# Minibinder against tubulin-specific chaperone A

The target is tubulin-specific chaperone A from Trichomonas vaginalis.

Target sequence: MDAKVARQLKINLGAVKRLIKEKASYEQEAKEAADNVQNTTQEPGTYEYKKLVELREEAEAMIKDCERRLKDFVGKLQASLNEANGFPDDPNVIEAKQVLESIK

Starting binder sequence: MSELEKHKKDLKELLKEFSKIMEKLEKAKDFDDLEEVIFELEDLLGRYRYPMRQFKKYVKIKEIKEGSQ

Folding the sequences together gives this model.
């Protein structure tokens, strides 16, 4: 396999795997942050209340950011996989196929 | 390990990986080598995006707890 193709496949595979994990982490963070806003004893408009809301909003924004980046890197990973078509036994080719299938 | 020490560890690892990329840059002889360096740098930054966000979150949480006391 061409060294540039192999490197791109590995990096794009890693990016997709990280974004899947990071999206799940931000989803959990958003849930926890929403609970914190709901359960706070601080009045709306206080500094502390505003910071709790900011944490929720930031987590929600990061979920959307992960979704955008994941869509982009899924496309890049598919392209890298197509370029590696002649090497079906390559470990990164095998894992890329598995990861792409798991998110469909 | 404390949250401060965890974030310091992540930043130290980032700087070590950056140094390795700098070594490759110094050895780069043509635009193909430079393209490889740029690609590795973009990958490094992507890998550390989440840890950096977690550090900012930790600081904000500390501000809330200390401000309420």
């Amino acid at each position: 396999m061409d060294a540039k193709v192999a490197r791109q496949l590995k990096i794009n595979l890693g990016a997709v795997k990280r974004l899947i994990k990071e999206k799940a982490s931000y989803e959990q963070e958003a849930k926890e942050a929403a609970d914190n806003v709901q359960n706070t004893t601080q009045e709306p408009g206080t500094y502390e209340y505003k910071k709790l809301v900011e944490l929720r909003e930031e987590a929600e924004a990061m979920i959307k950011d992960c979704e955008r980046r994941l869509k982009d890197f899924v496309g890049k990973l598919q392209a890298s996989l197509n370029e590696a078509n002649g090497f079906p036994d390559d470990p990164n080719v095998i894992e890329a196929k598995q990861v792409l299938e798991s998110i469909k | 390990m404390s949250e401060l020490e965890k974030h310091k560890k992540d930043l130290k690892e980032l700087l070590k990986e950056f140094s390795k990329i700098m070594e490759k840059l110094e050895k780069a002889k043509d635009f193909d080598d430079l393209e490889e360096v740029i690609f590795e740098l973009e990958d490094l930054l992507g890998r550390y995006r989440y840890p950096m966000r977690q550090f900012k979150k930790y600081v904000k949480i500390k501000e809330i707890k200390e401000g309420s006391q």

All complexes here are modeled, and every binding outcome is a prediction from those models, not a measurement.

## The central face of binder helix 2

The first mutant has glutamine in place of Arg47 and lysine in place of Gln54: probably a worse binder. In the starting template, Arg47 lies against the target's Arg18 despite their shared charge, and Gln54 hydrogen-bonds to the target's Glu29. The mutant has no reliable docked model, so neither mutation can be singled out.

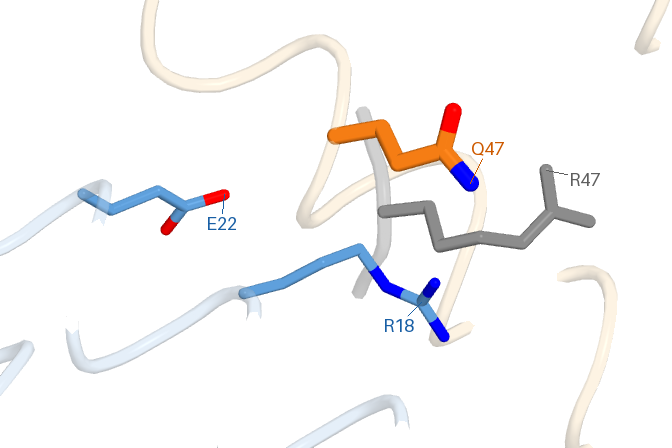
Glutamine in place of Arg47 near target Arg18 and Glu22, with the old side chain gray, the new one orange and target residues blue. Throughout, dashed lines are the polar contacts of just the one model drawn; a bond that most other predictions lack is treated as absent in the text.

Asparagine in place of both Phe39 and Arg53, with lysine in place of Glu40, is predicted to be neither a gain nor a loss in binding. Phe39's packing on target Arg7 and Gln8 becomes a hydrogen bond to Gln8. Arg53's packing on target Tyr26 and Met62 becomes a hydrogen bond to Tyr26. Position 40 has no lasting contact either way, while binder Arg49 gains a salt bridge to target Glu22. The polar contacts may offset the lost packing, and the template stays.

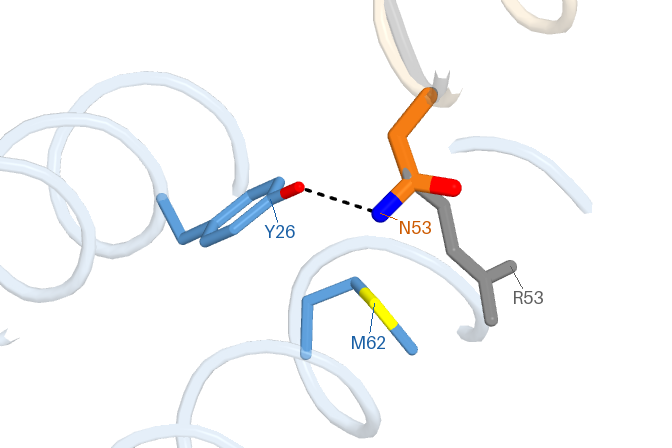
Asparagine in place of Arg53, with target Tyr26 and Met62.

The predicted verdict on tyrosine in place of Asp43 and glutamate in place of Gln54 is reduced binding. Asp43 packs against target Ile11 and pairs with target Arg18, a charge pairing unavailable to tyrosine. Glutamate at 54 would put an acid beside the target's Glu29. Either could matter, but the mutant's placement is uncertain.

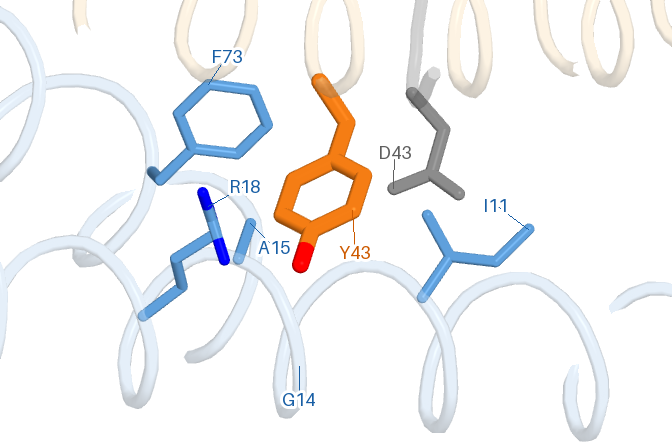
Tyrosine in place of Asp43, with target Ile11, Ala15 and Arg18.

Versus the template, the mutant with glycine in place of Arg49 and glutamate in place of Gln54 is probably the weaker binder. No dependable complex emerges. Glycine removes a side chain that bridges to target Asp65 and rests on target Arg69, and it tends to destabilize helices. Position 54 has now changed in three weaker mutants, though never alone.

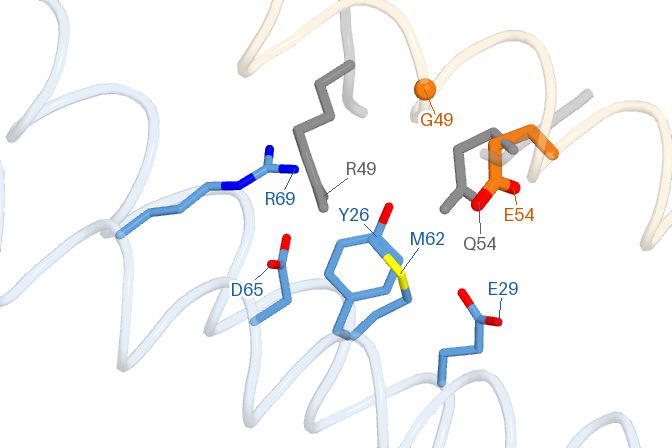
Glycine in place of Arg49 and glutamate in place of Gln54, with target Glu29, Asp65 and Arg69.

Putting glutamate in place of Asp43, leucine in place of Tyr50 and valine in place of Arg53 decreases the binder's predicted affinity. In the template, Tyr50 spreads over target Glu22, Ser25 and Tyr26, and Arg53 covers Tyr26 and Met62. Smaller aliphatic side chains may cover this patch poorly, while glutamate lengthens the acid facing target Arg18. With no settled binding mode, this remains inference.

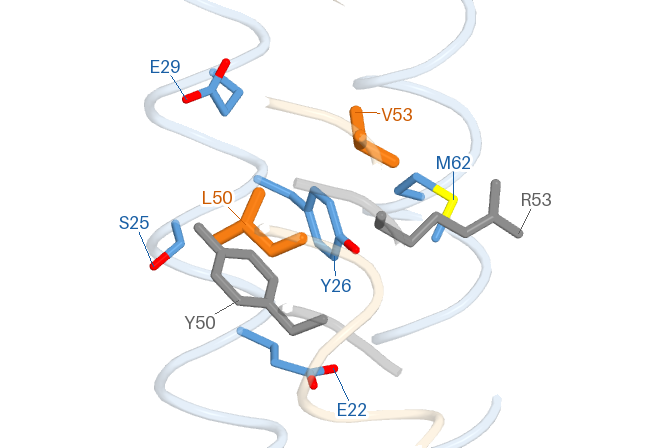
Leucine in place of Tyr50 and valine in place of Arg53, with target Glu22, Ser25, Tyr26 and Met62.

With glutamine in place of each of Glu35, Arg47 and Lys57, the modeled interaction is weakened. The template's Glu35 pairs with target Lys4, and its Lys57 with target Glu29. Neutral glutamine can form neither salt bridge, and it also alters the contact at target Arg18. The mutant cannot be placed with confidence.

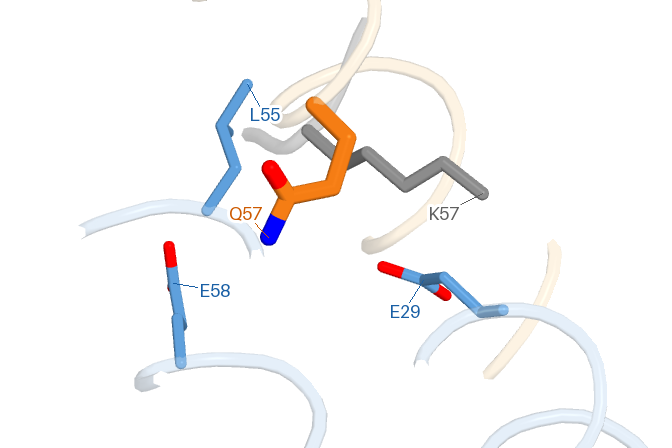
Glutamine in place of Lys57, with target Glu29, Leu55 and Glu58.

Next come histidine in place of Phe39 and glutamine in place of Tyr50: probably a worse binder. The mutations replace the rings lying on target Arg7 and Gln8 and on the target's Tyr26 patch, and the docking becomes unreliable. Since an earlier mutant tolerates losing Phe39, suspicion falls more on the loss of Tyr50. The starting design remains the template.

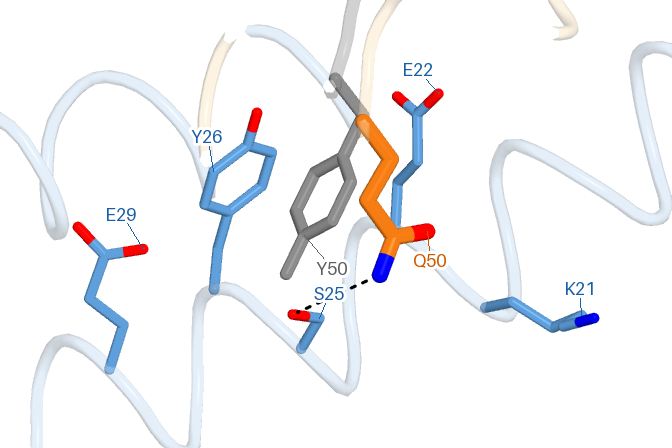
Glutamine in place of Tyr50, with target Glu22, Ser25 and Tyr26.

## The two ends of the interface

In terms of predicted binding, aspartate in place of Glu36, glutamine in place of Glu63 and proline in place of Ser68 together improve on the template. Glu36 only packs against target Arg7, whereas the shorter Asp36 forms a salt bridge with it. At the far end, Gln63 and Pro68 just graze target Tyr47; their predecessors graze Tyr47 and Lys51, and Glu48, respectively. Binder Arg47's charge also no longer sits close to that of target Arg18. The new bridge is a plausible contributor, and all three mutations enter the template.

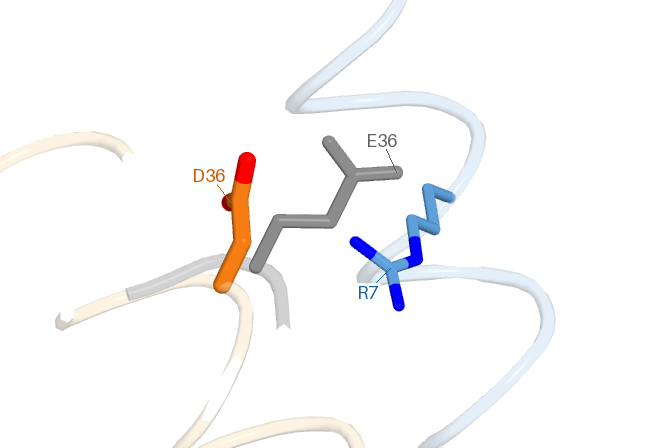
Aspartate in place of Glu36, with target Arg7.

The computed verdict on tyrosine in place of Arg49, phenylalanine in place of Lys60 and proline in place of Ile61 is greatly reduced binding. Arg49's contact with target Arg69 changes, and phenylalanine cannot keep Lys60's salt bridges to target Glu54 and Glu58. Ile61 only brushes target Leu55, but proline lacks the backbone NH a helix needs and may distort helix 2. No trustworthy complex is available to check this.

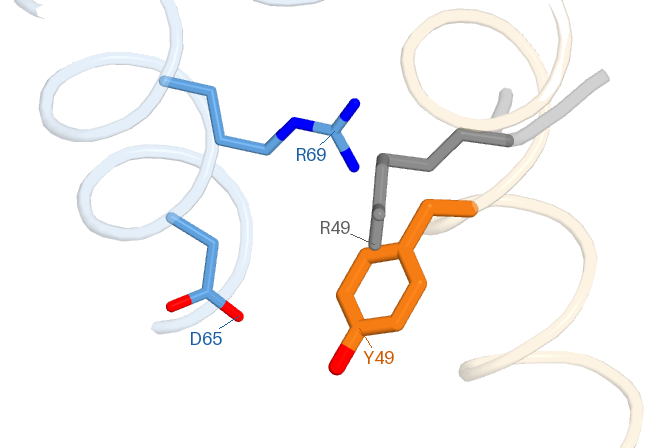
Tyrosine in place of Arg49, with target Asp65 and Arg69.

The mutant with serine in place of Asp30 and isoleucine in place of Phe39 probably binds as well as the template. Loop position 30 stays out of regular contact. Isoleucine leans on target Arg7 where phenylalanine leans on Gln8, suggesting that a ring is not essential here. Neither mutation is kept.

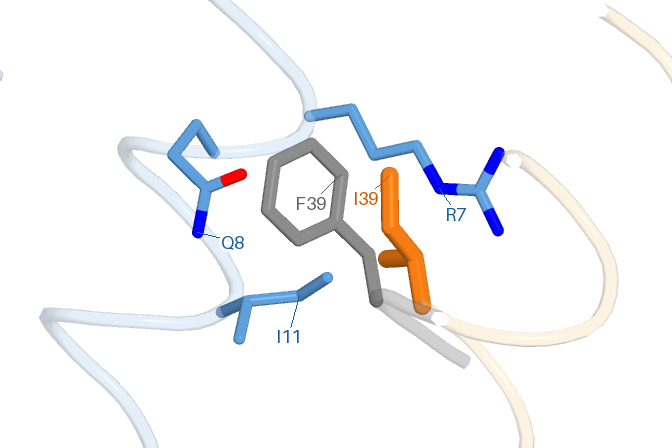
Isoleucine in place of Phe39, with target Arg7, Gln8 and Ile11.

## Around target Met62 and Leu55

Introducing alanine in place of Lys9 and histidine in place of Arg53 increases the computed affinity. Position 9, in helix 1, has no stable target contact before or after. In this template, Arg53 packs on target Tyr26 and Met62 and bridges to Glu29 and Glu58. Histidine gives up the bridges but packs on Tyr26, Glu58 and Met62 and hydrogen-bonds to Glu29.

The binder also gains a backbone hydrogen bond from Gly46 to target Arg69, and packing of Lys60 on target Glu54 and Ile64 on target Leu52. A compact polar ring may let the helix settle closer, though Ala9 could help indirectly. Both mutations carry forward.

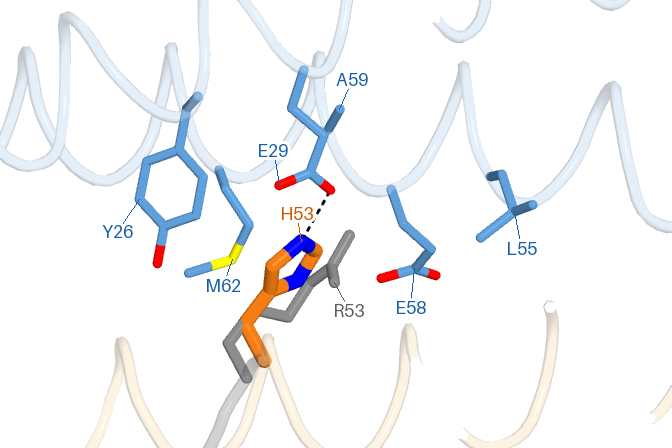
Histidine in place of Arg53, with target Tyr26, Glu29, Glu58 and Met62.

With asparagine in place of Asp10, threonine in place of Arg49 and isoleucine in place of Val59, the predicted interaction is preserved. Positions 10 and 59 make no persistent contact. Threonine still packs on target Arg69, losing both the bridge to target Asp65 and the repulsion from Arg69, which may cancel out. Binder Phe39 gains packing on target Arg7, while the Asp43 salt bridge and Gly46 hydrogen bond disappear. The template is unchanged.

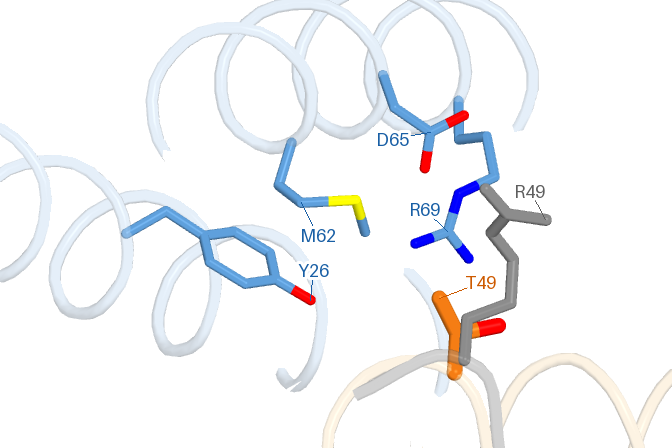
Threonine in place of Arg49, with target Asp65 and Arg69.

The next mutant has aspartate in place of Glu40 and threonine in place of Lys60: probably a better binder. Either acid at 40 bridges to target Arg7. Lys60 pairs with target Glu54 but sits near the positive target Lys51; threonine drops both charge interactions and packs on Lys51 and Leu55. Binder Lys56 and Ile61 now pack on target Glu58 and Leu55, respectively. Closer packing may outweigh the costs, which include losing Asp43's bridge to target Arg18 and bringing binder Lys24 near target Arg7. This mutant becomes the template.

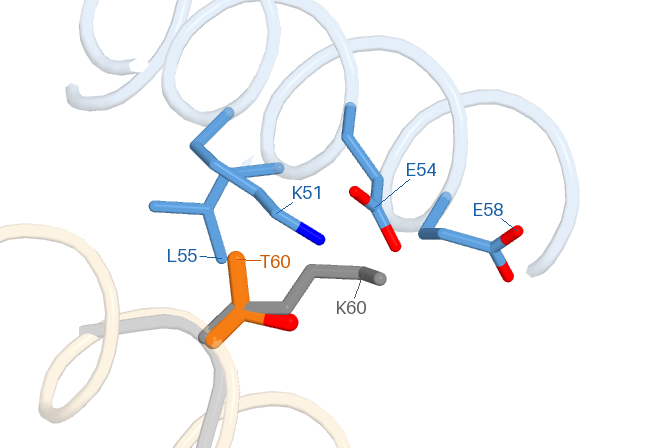
Threonine in place of Lys60, with target Lys51, Glu54, Leu55 and Glu58.

Tryptophan in place of Lys24 with arginine in place of Lys57 is expected neither to help nor to hurt binding. Tryptophan removes the like-charge approach to target Arg7 without making a contact of its own. Arginine keeps the bridge to target Glu29 but leaves Leu55, and binder Asp36 gains a bridge to target Lys4. Either basic residue seems adequate at 57, and the template stands.

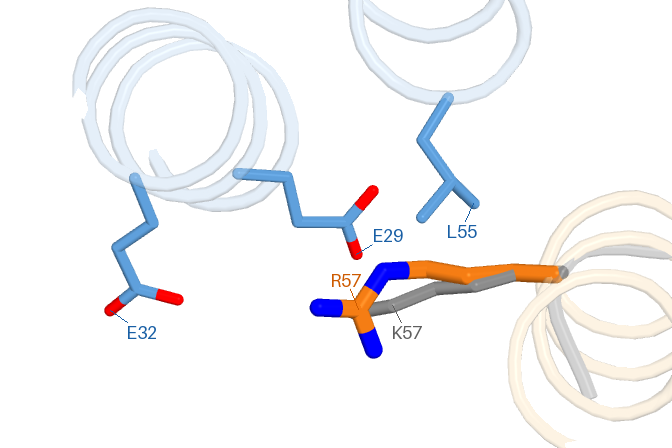
Arginine in place of Lys57, with target Glu29 and Leu55.

## The binder's tail and the patch at target Arg7

For glutamate in place of Arg47, glutamine in place of Thr60 and serine in place of Pro68, the predicted verdict is much weaker binding. Glu47 packs on target Arg18 but forms no salt bridge despite its opposite charge. Gln60 keeps target Leu55 and hydrogen-bonds to Glu58, but leaves Lys51. Ser68 loses proline's packing on target Tyr47. Binder Lys56, Ile61 and Gln63 also lose packing, so this end appears to loosen, despite extra packing by binder Arg49 on target Met62 and Asp65.

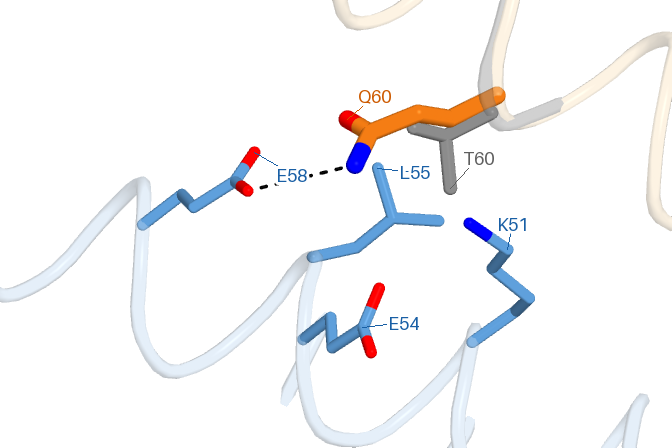
Glutamine in place of Thr60, with target Lys51, Glu54, Leu55 and Glu58.

Against the template, the mutant with glycine in place of Asp40, asparagine in place of Gln63 and serine in place of Pro68 is probably far weaker. Glycine forfeits the bridge to target Arg7. Gln63 packs on target Tyr47 and hydrogen-bonds to Lys51, whereas the shorter asparagine hardly reaches Tyr47, and Ser68 loses contact. Binder Lys56 and Ile61 again lose their hold, and a new bridge from binder Glu35 to target Lys4 does not compensate. Both Ser68 mutants fare badly, hinting that rigid proline steadies the tail.

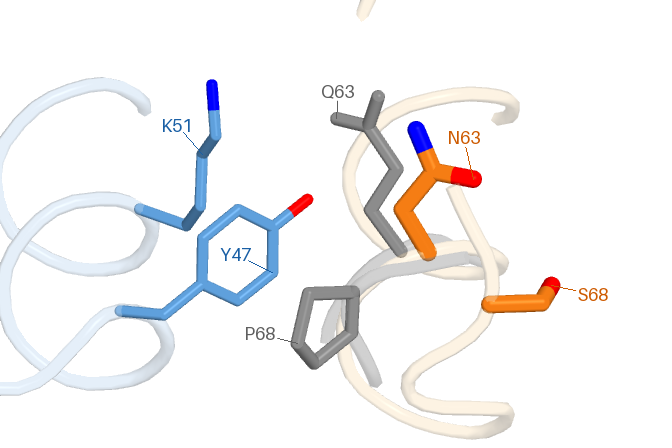
Asparagine in place of Gln63 and serine in place of Pro68, with target Tyr47 and Lys51.

Placing asparagine in place of Phe39 and histidine in place of Glu42 lowers the expected affinity. Phe39 here packs on target Gln8 and Ile11, while Asn39 holds no contact, and neither residue at 42 engages the target. Binder Asp43 also slips off target Ile11, and Lys56 loses packing on target Glu58. The earlier, neutral Asn39 mutant has a hydrogen bond to Gln8 that is absent here, so the effect may depend on context or on His42.

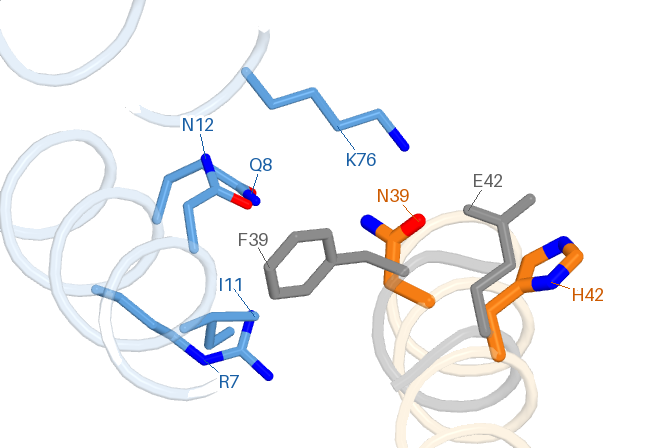
Asparagine in place of Phe39 and histidine in place of Glu42, with target Arg7, Gln8 and Ile11.

## The whole interface

The best design carries Ala9, Asp36, Asp40, His53, Thr60, Gln63 and Pro68. Its modeled interface is confident, and it is predicted to bind far better than the start.

Final binder sequence: MSELEKHKADLKELLKEFSKIMEKLEKAKDFDDLEDVIFDLEDLLGRYRYPMHQFKKYVTIKQIKEGPQ

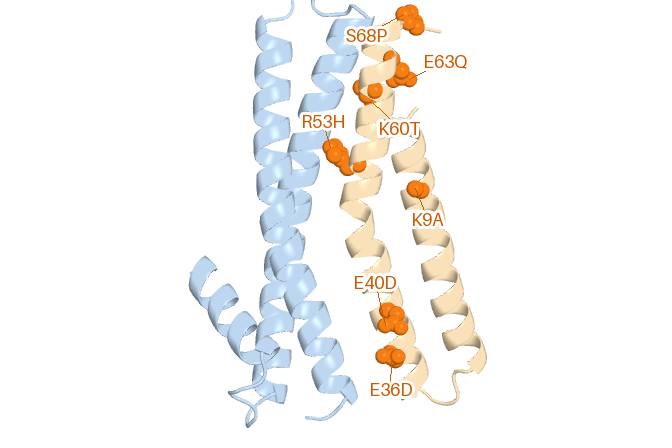
The final complex, with the target pale blue, the binder pale orange and side chains that differ from the start as orange spheres.

The predictions favor an unbroken helix 2 carrying the interface, though no mutation is tested alone. At one end, they favor acids at binder positions 36 and 40 for target Arg7, and a hydrophobic side chain at 39. In the center, they favor Tyr50 and a compact polar ring at 53 around target Tyr26, with lysine or arginine at 57 for target Glu29. At the other end, they favor a small, uncharged Thr60 and nonpolar Ile61 and Ile64 along target Lys51, Leu52 and Leu55, with Gln63 and Pro68 against target Tyr47.

The predictions disfavor mutants that put proline or glycine into helix 2, remove Tyr50, charge position 54, replace Arg47 or shorten the reach to target Tyr47. Salt bridges alone are a poor guide, since several are lost as predicted binding improves and packing spreads along the helix.